The target was the YhcG N-terminal domain-containing protein from Pseudomonadota.

Target sequence: MNASSVPGSTTDDRFNEVLALIQSAKQQAMQAVNTQLIELYWQVGAYISRKLEKAEWGDSVVSQLAEHLAQTQPGLRGFTRSNLFRMRQFYETYHAEEKVAPLVRQLSWSHNLIIFH

Starting minibinder: SQVERYLAEVRRVARGIAAQLSPRVRRKFYRALERVLEAIARNDKERALSIVNELMYEVDDDDDAYVPLSFFIVHVLRIFARRAEAANQ

The predicted pose of the binder on its target:
């Protein structure tokens, strides 16, 4: 007989509670990691935005940053040239909206709570 | 309705996000999007966020996906915040 559902819905109900705990912990860990990445991308975007706005950097400096990170931090993910400009664009699009910055910080606060539980 | 306006806005933002994704991730994103829209229609913030977070984990091998998907998560949070604000009126 072919099961058409996720593992937690198999025929052995003795383990449903522990499987639910495991899946909940996995989801919380995934959310915590993504929350930290979102906050980091916001902060990096804000930094790049300020440097470009003040003309301290040109676009080529952002590209050089991406190259430098690729060379010196080979395990670091998500800091390509295109993503760095996307981080800047994200910050510039939303930073003036009063409710977005608190939402980003709320995600970080929730990550801290998830870690301690 | 107001919910339909939110759903239309999310679909519009989603098209901009999808344009930044590889074809493989884009297909996964559109499948997740329909589930997110259902969660928004049911006012289920935790489920909507869980769906996008699961997608981010599933596409862990694509360096160019994380930033667009993170921005999509923030947009979804914004929709729920606006919906909660409207309910107080």
């Amino acid at each position: 007989m072919n099961a058409s559902s996720v593992p937690g819905s198999t025929t052995d109900d003795r383990f449903n509670e522990v499987l639910a705990l495991i899946q909940s912990a996995k989801q919380q860990a995934m959310q915590a990691v993504n929350t930290q990445l979102i906050e980091l991308y916001w902060q990096v975007g804000a930094y790049i935005s300020r440097k470009l706005e003040k003309a301290e950097w040109g676009d080529s400096v952002v590209s050089q940053l991406a190259e430098h990170l690729a060379q010196t931090q080979p395990g670091l993910r998500g800091f390509t040239r295109s993503n760095l400009f996307r981080m800047r664009q994200f910050y510039e699009t939303y930073h003036a909206e009063e409710k977005v910055a608190p939402l980003v910080r709320q995600l970080s606060w929730s990550h801290n709570l998830i870690i301690f539980h | 309705s107001q919910v339909e306006r939110y759903l239309a806005e999310v679909r519009r933002v989603a098209r901009g996000i999808a344009a930044q994704l590889s074809p493989r991730v884009r297909r996964k994103f559109y499948r997740a999007l329909e589930r997110v829209l259902e969660a928004i229609a049911r006012n289920d913030k935790e489920r909507a966020l869980s769906i996008v977070n699961e997608l981010m984990y599933e596409v862990d091998d694509d360096d160019d996906a994380y930033v667009p998907l993170s921005f999509f998560i923030v947009h979804v949070l914004r929709i729920f915040a606006r919906r909660a604000e409207a309910a107080n009126q």

All structures were computed rather than measured, as was every judgment that a substitution strengthened, weakened or preserved binding.

The first round made D60->E and D63->E in the binder, and predicted binding was essentially unchanged. Both aspartates had engaged the target's R77, D60 through a backbone hydrogen bond and D63 through packing and a salt bridge. The variant could not be placed reliably, so the glutamates' contacts were unknown. The starting design remained the running best.

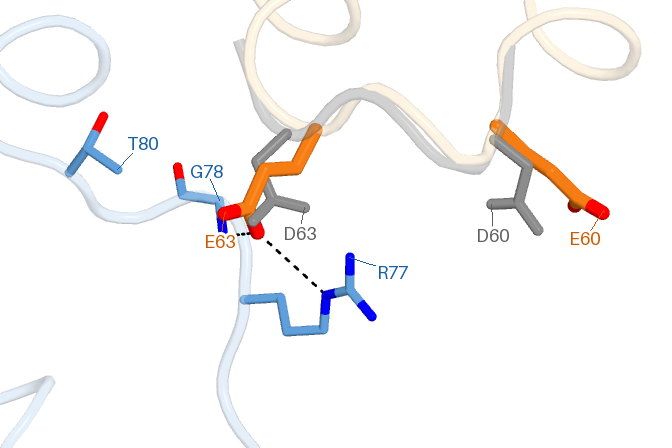
D60->E and D63->E near target R77, G78 and T80, with old side chains gray, new ones orange and target residues blue. Throughout, dashed lines are the polar contacts of just the one model drawn; the text follows the consensus of the predictions, so the two can differ.

D60->S with R78->L was predicted to stabilize the complex, and became the running best. The loop serine made no lasting contact. On helix 4, leucine gave up the arginine's salt bridge to target E97 but lay against Y94, E97, K99 and V100, while binder R82 took over the pairing with E97. Added nonpolar packing may explain the gain, though neither substitution was tested alone.

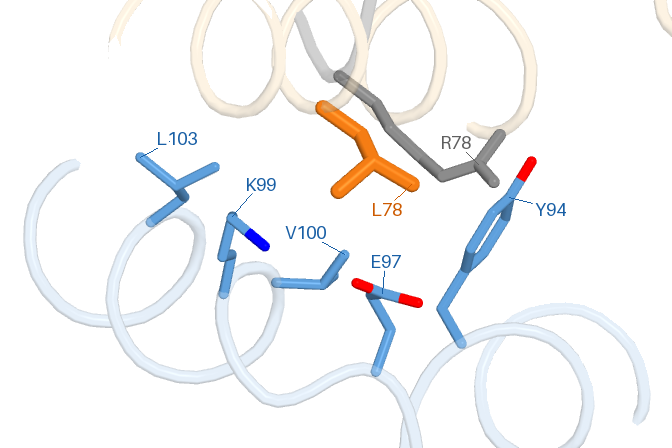
R78->L among target Y94, E97, K99, V100 and L103.

F71->A was predicted to boost binding greatly and was carried forward. The phenylalanine, on helix 4, had touched target Q89, F90, T93 and Y94, whereas alanine met only F90. Elsewhere, binder A81 reached target L103, and binder D61 gained a backbone hydrogen bond to target R77. The ring had probably been too bulky to let the helix settle.

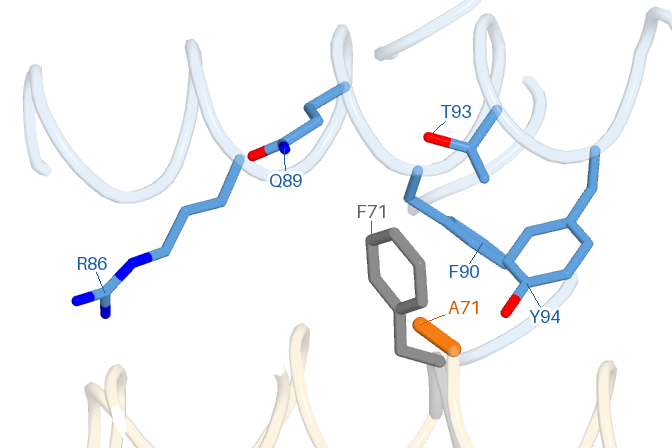
F71->A facing target Q89, F90, T93 and Y94.

With V67->K and E85->D, the design was predicted to bind far more weakly, and both were dropped. V67 had nestled against target Y41, R86 and M87, and E85 had formed a salt bridge with target K99. No trustworthy model of the new interface emerged, so a penalty for burying lysine's charge was only a guess.

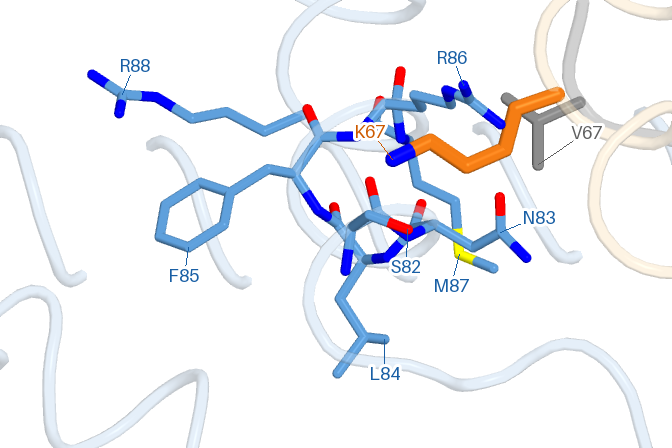
V67->K, overlaid on the earlier design's pose, near target N83, R86 and M87.

The next round, S60->T with E85->H, was predicted to diminish binding and was not kept. Serine had only grazed target R77, and threonine found no stable partner. Histidine, usually neutral, scarcely reached target K99, so losing the glutamate's salt bridge seemed the likelier cost.

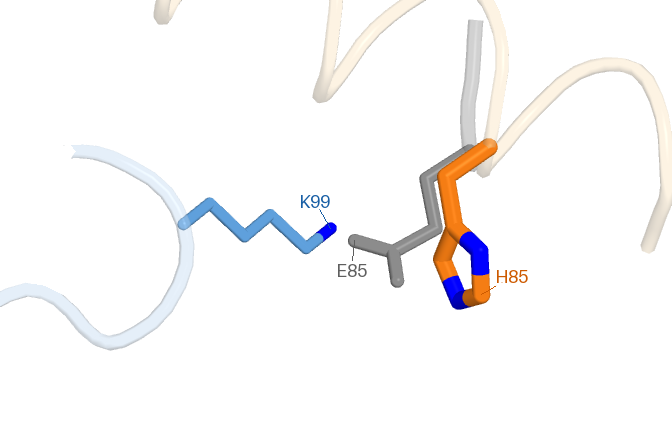
E85->H beside target K99.

D63->R with L78->D was predicted to destabilize the complex severely, leaving the running best in place. Arginine still touched target R77, but put like charges where a salt bridge had been. Aspartate paired with target K99 at the expense of leucine's packing against E97, V100 and L103, and binder R82 lost its bridge to E97. Repulsion and lost nonpolar contact could both have contributed.

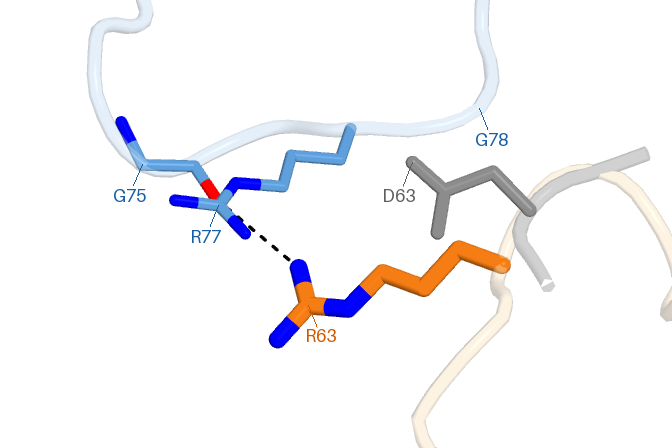
D63->R near target G75, R77 and G78.

A variant carrying S50->H and A71->Y was predicted to bind much more weakly and was discarded. Position 50, on helix 3, merely traded a glancing contact with target Q27 for one with Q31. Tyrosine pressed against target Q89, F90 and Y94 and hydrogen-bonded to the F90 backbone. Despite these extra contacts, the result fitted the idea that a ring crowded this site.

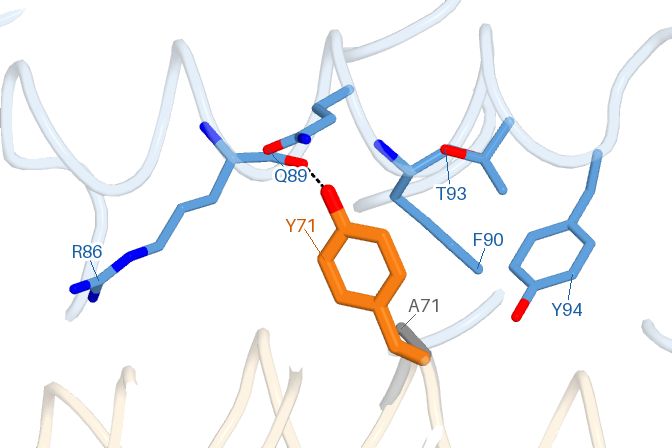
A71->Y facing target Q89, F90, T93 and Y94.

I73->Y was predicted to stabilize the complex and joined the running best. On helix 4, isoleucine had rested on target I38; tyrosine kept that contact and extended to L107. Neighboring binder V74 shifted from target V100 to V104. The longer side chain apparently helped by spanning hydrophobic residues from separate parts of the target's chain.

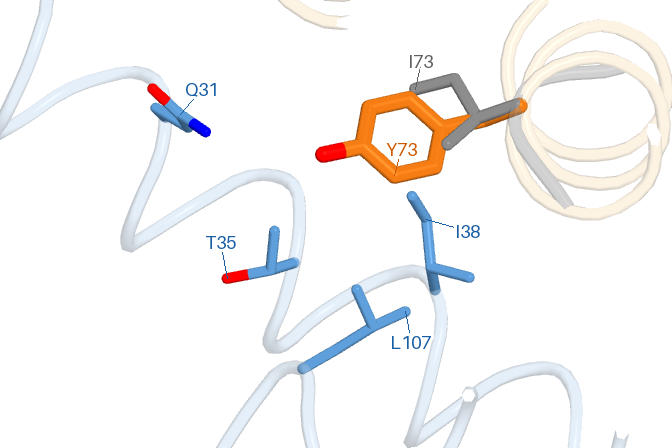
I73->Y with target Q31, T35, I38 and L107.

V67->A was predicted to diminish binding sharply, so valine stayed. Alanine still touched target R86 and M87 but fell short of Y41, and new packing by binder S70 and V74 did not compensate. Valine's methyl groups probably filled a hollow that alanine left partly empty.

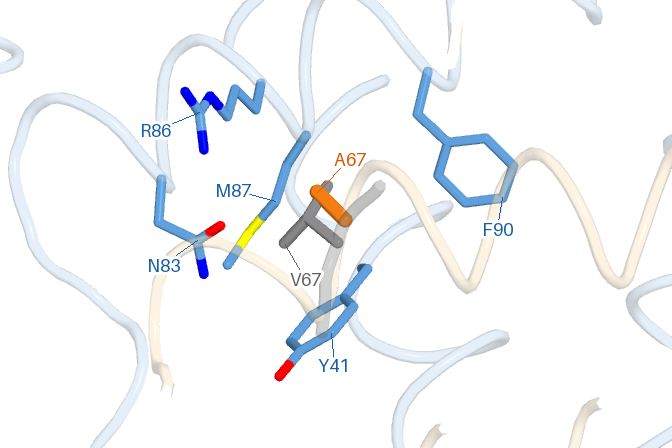
V67->A among target Y41, N83, R86, M87 and F90.

E54->D, on helix 3, was predicted to leave binding about the same and was not adopted. Glutamate had brushed target Q27, and aspartate brushed Q27 and M30. At such a peripheral position, the length of the acid seemed to matter little.

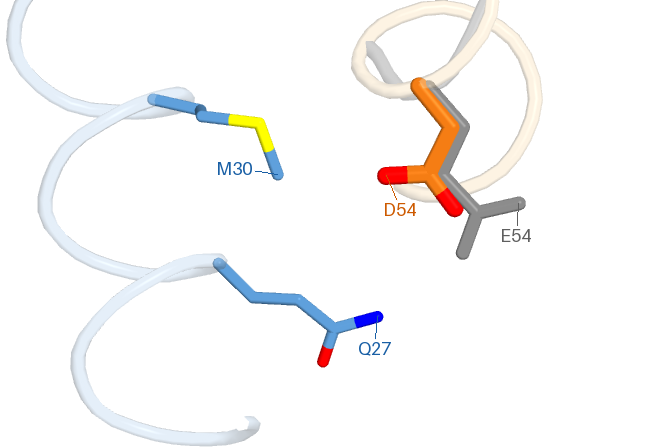
E54->D beside target Q27 and M30.

Weaker binding was predicted for N53->H with A71->W, and neither was retained. On helix 3, histidine reproduced asparagine's packing against target Q31 and its hydrogen bonding to N34. Tryptophan spread beyond target F90 to Q89, T93 and Y94, hydrogen-bonding to the last. Bulk at 71 was again the suspect, although the pairing prevented a firm assignment.

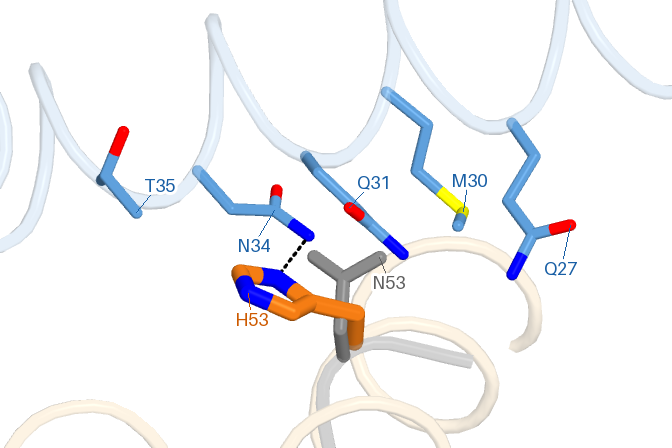
N53->H near target M30, Q31 and N34.

Together, M56->H and V67->I were predicted to destabilize the complex, and the running best stood. Methionine, on helix 3, had covered target N34 and I38, but histidine reached only N34. Isoleucine kept valine's partners and added target N83, while binder D64 lost its hydrogen bond to that residue. Either poorer hydrophobic cover or crowding could have been responsible.

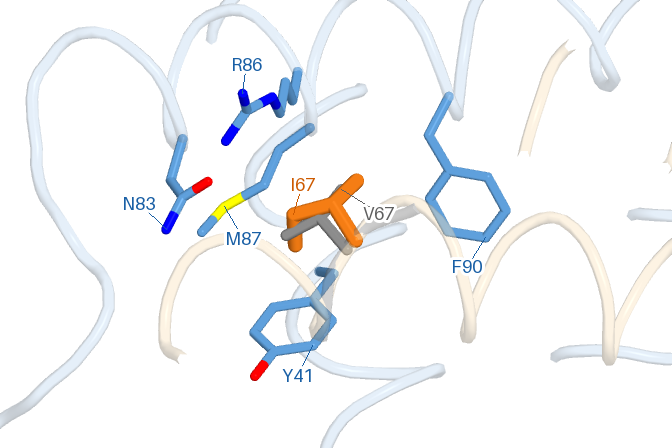
V67->I among target Y41, N83, R86 and M87.

H75->F with L77->F was predicted to diminish binding greatly and was set aside. On helix 4, H75 had packed against and hydrogen-bonded to target Y94, while L77 had met target L103 and L107. Phenylalanine's side chain could not supply that hydrogen bond, but the variant's placement was too uncertain to establish a cause.

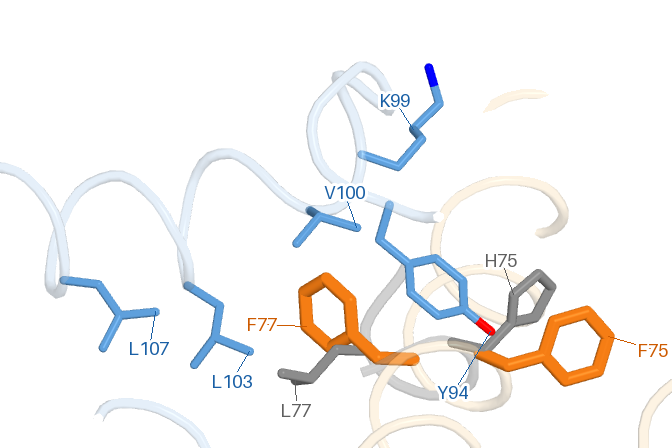
H75->F and L77->F with target Y94, V100, L103 and L107.

With D64->I alone, the design was predicted to bind far more weakly, so aspartate was retained. Near the start of helix 4, it had made a hydrogen bond to target N83 and a salt bridge to R86. Isoleucine only skimmed both, suggesting that this polar patch needed the carboxylate.

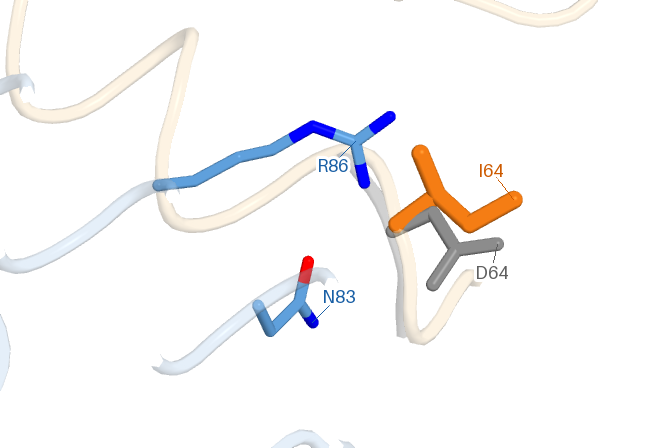
D64->I beside target N83 and R86.

Y57->F with Y66->M gave a design predicted to bind more tightly, which became the running best. On helix 3, phenylalanine lay against target M30 just as tyrosine had. On helix 4, methionine held on to target Y41 but gave up L37 and a hydrogen bond to N34. Binder D61 recovered a backbone hydrogen bond to target R77, lost when Y73 came in, but the contacts did not clearly explain the improvement.

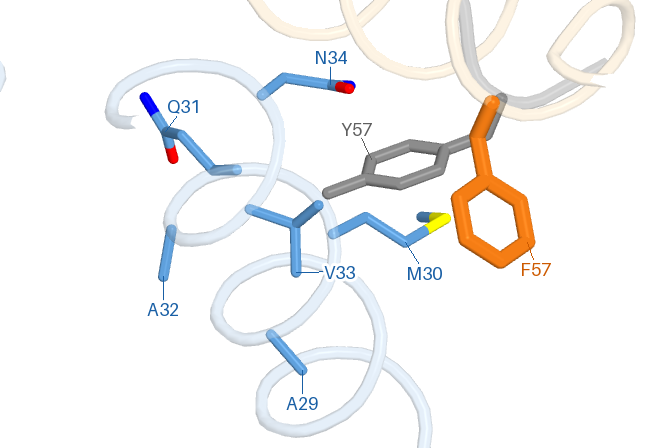
Y57->F near target M30, Q31, V33 and N34.

D63->Y made no appreciable difference to predicted binding and was not carried forward. Like aspartate, tyrosine lay against target R77 and G78, but it exchanged the R77 salt bridge for a backbone hydrogen bond to N83. Binder D64 likewise swapped its bridge to target R86 for a backbone hydrogen bond. A negative charge at 63 thus appeared dispensable.

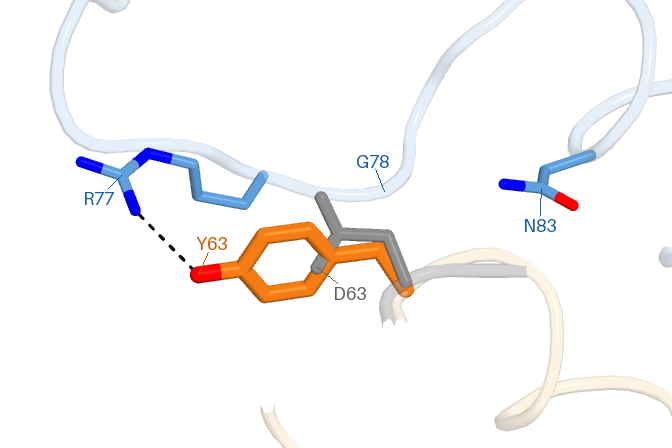
D63->Y with target R77, G78 and N83.

S70->F was predicted to destabilize the complex markedly and was rejected. Serine, on helix 4, had touched only target I38, while phenylalanine also reached N34, L37 and Y41. Binder M56, M66 and V74, however, lost their respective contacts with target I38, Y41 and V104, as though the ring had wedged the surfaces apart.

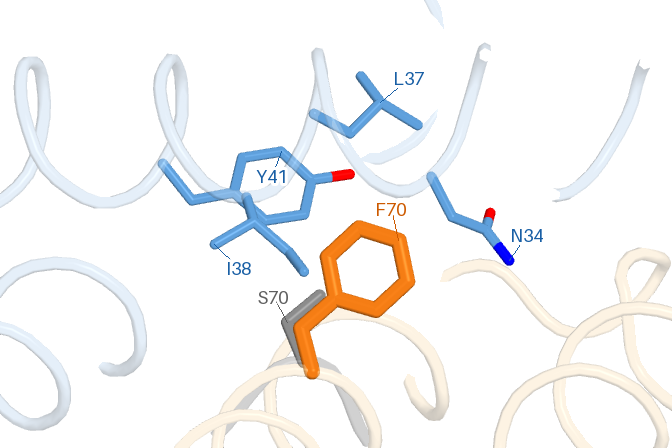
S70->F among target N34, L37, I38 and Y41.

D64->I with H75->R was predicted to diminish binding and was not kept. Isoleucine again forfeited the polar bonds to target N83 and R86. Arginine stayed against target Y94 without histidine's hydrogen bond and added a salt bridge to E97, while binder A71 gained contact with Y94. The setback was milder than for D64->I alone, hinting at compensation, though the running best had changed in between.

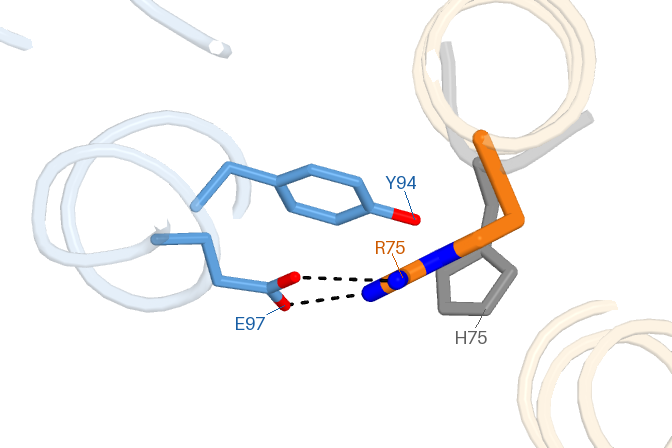
H75->R beside target Y94 and E97.

The best design overall carried Y57->F, D60->S, Y66->M, F71->A, I73->Y and R78->L, and was predicted to bind far more tightly than the start, with a confidently modelled interface.

Final sequence: SQVERYLAEVRRVARGIAAQLSPRVRRKFYRALERVLEAIARNDKERALSIVNELMFEVSDDDDAMVPLSAFYVHVLLIFARRAEAANQ

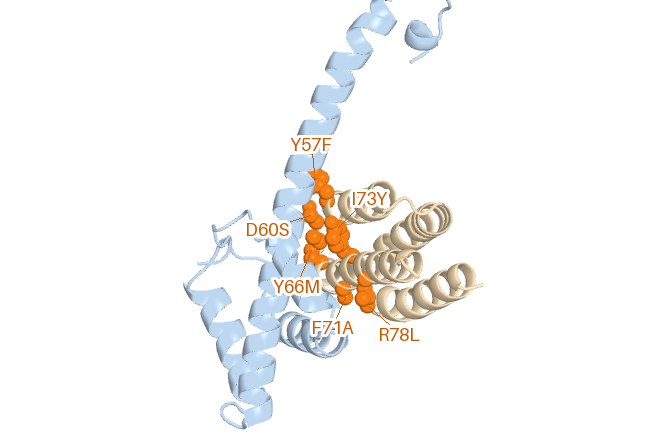
The final complex, with the target pale blue, the binder pale orange and side chains that differ from the start as orange spheres.

The predictions favored a binder whose helix 4 carried most of the interface with closely fitted side chains. That meant valine at 67 against target Y41, R86 and M87, and small residues at 70 and 71, facing target I38 and F90. Larger side chains suited the positions beyond: tyrosine at 73 spanning target I38 and L107, histidine at 75 against Y94, and leucines at 77 and 78 along the target's V100, L103 and L107. From helix 3, binder N53 hydrogen-bonded to target N34, while nonpolar M56 and F57 covered target I38 and M30.

Around this core, the models favored complementary charges, most clearly binder D64 against target R86, with binder R82 and E85 meeting target E97 and K99. Binder positions 54 and 63 tolerated some change. The predictions argued against aromatic rings at 70 or 71, shrinking 67 and a hydrophobic residue at 64. On the weaker evidence of paired substitutions, they also disfavored positive charge at 63 or 67, an acid at 78 and giving up the glutamate at 85.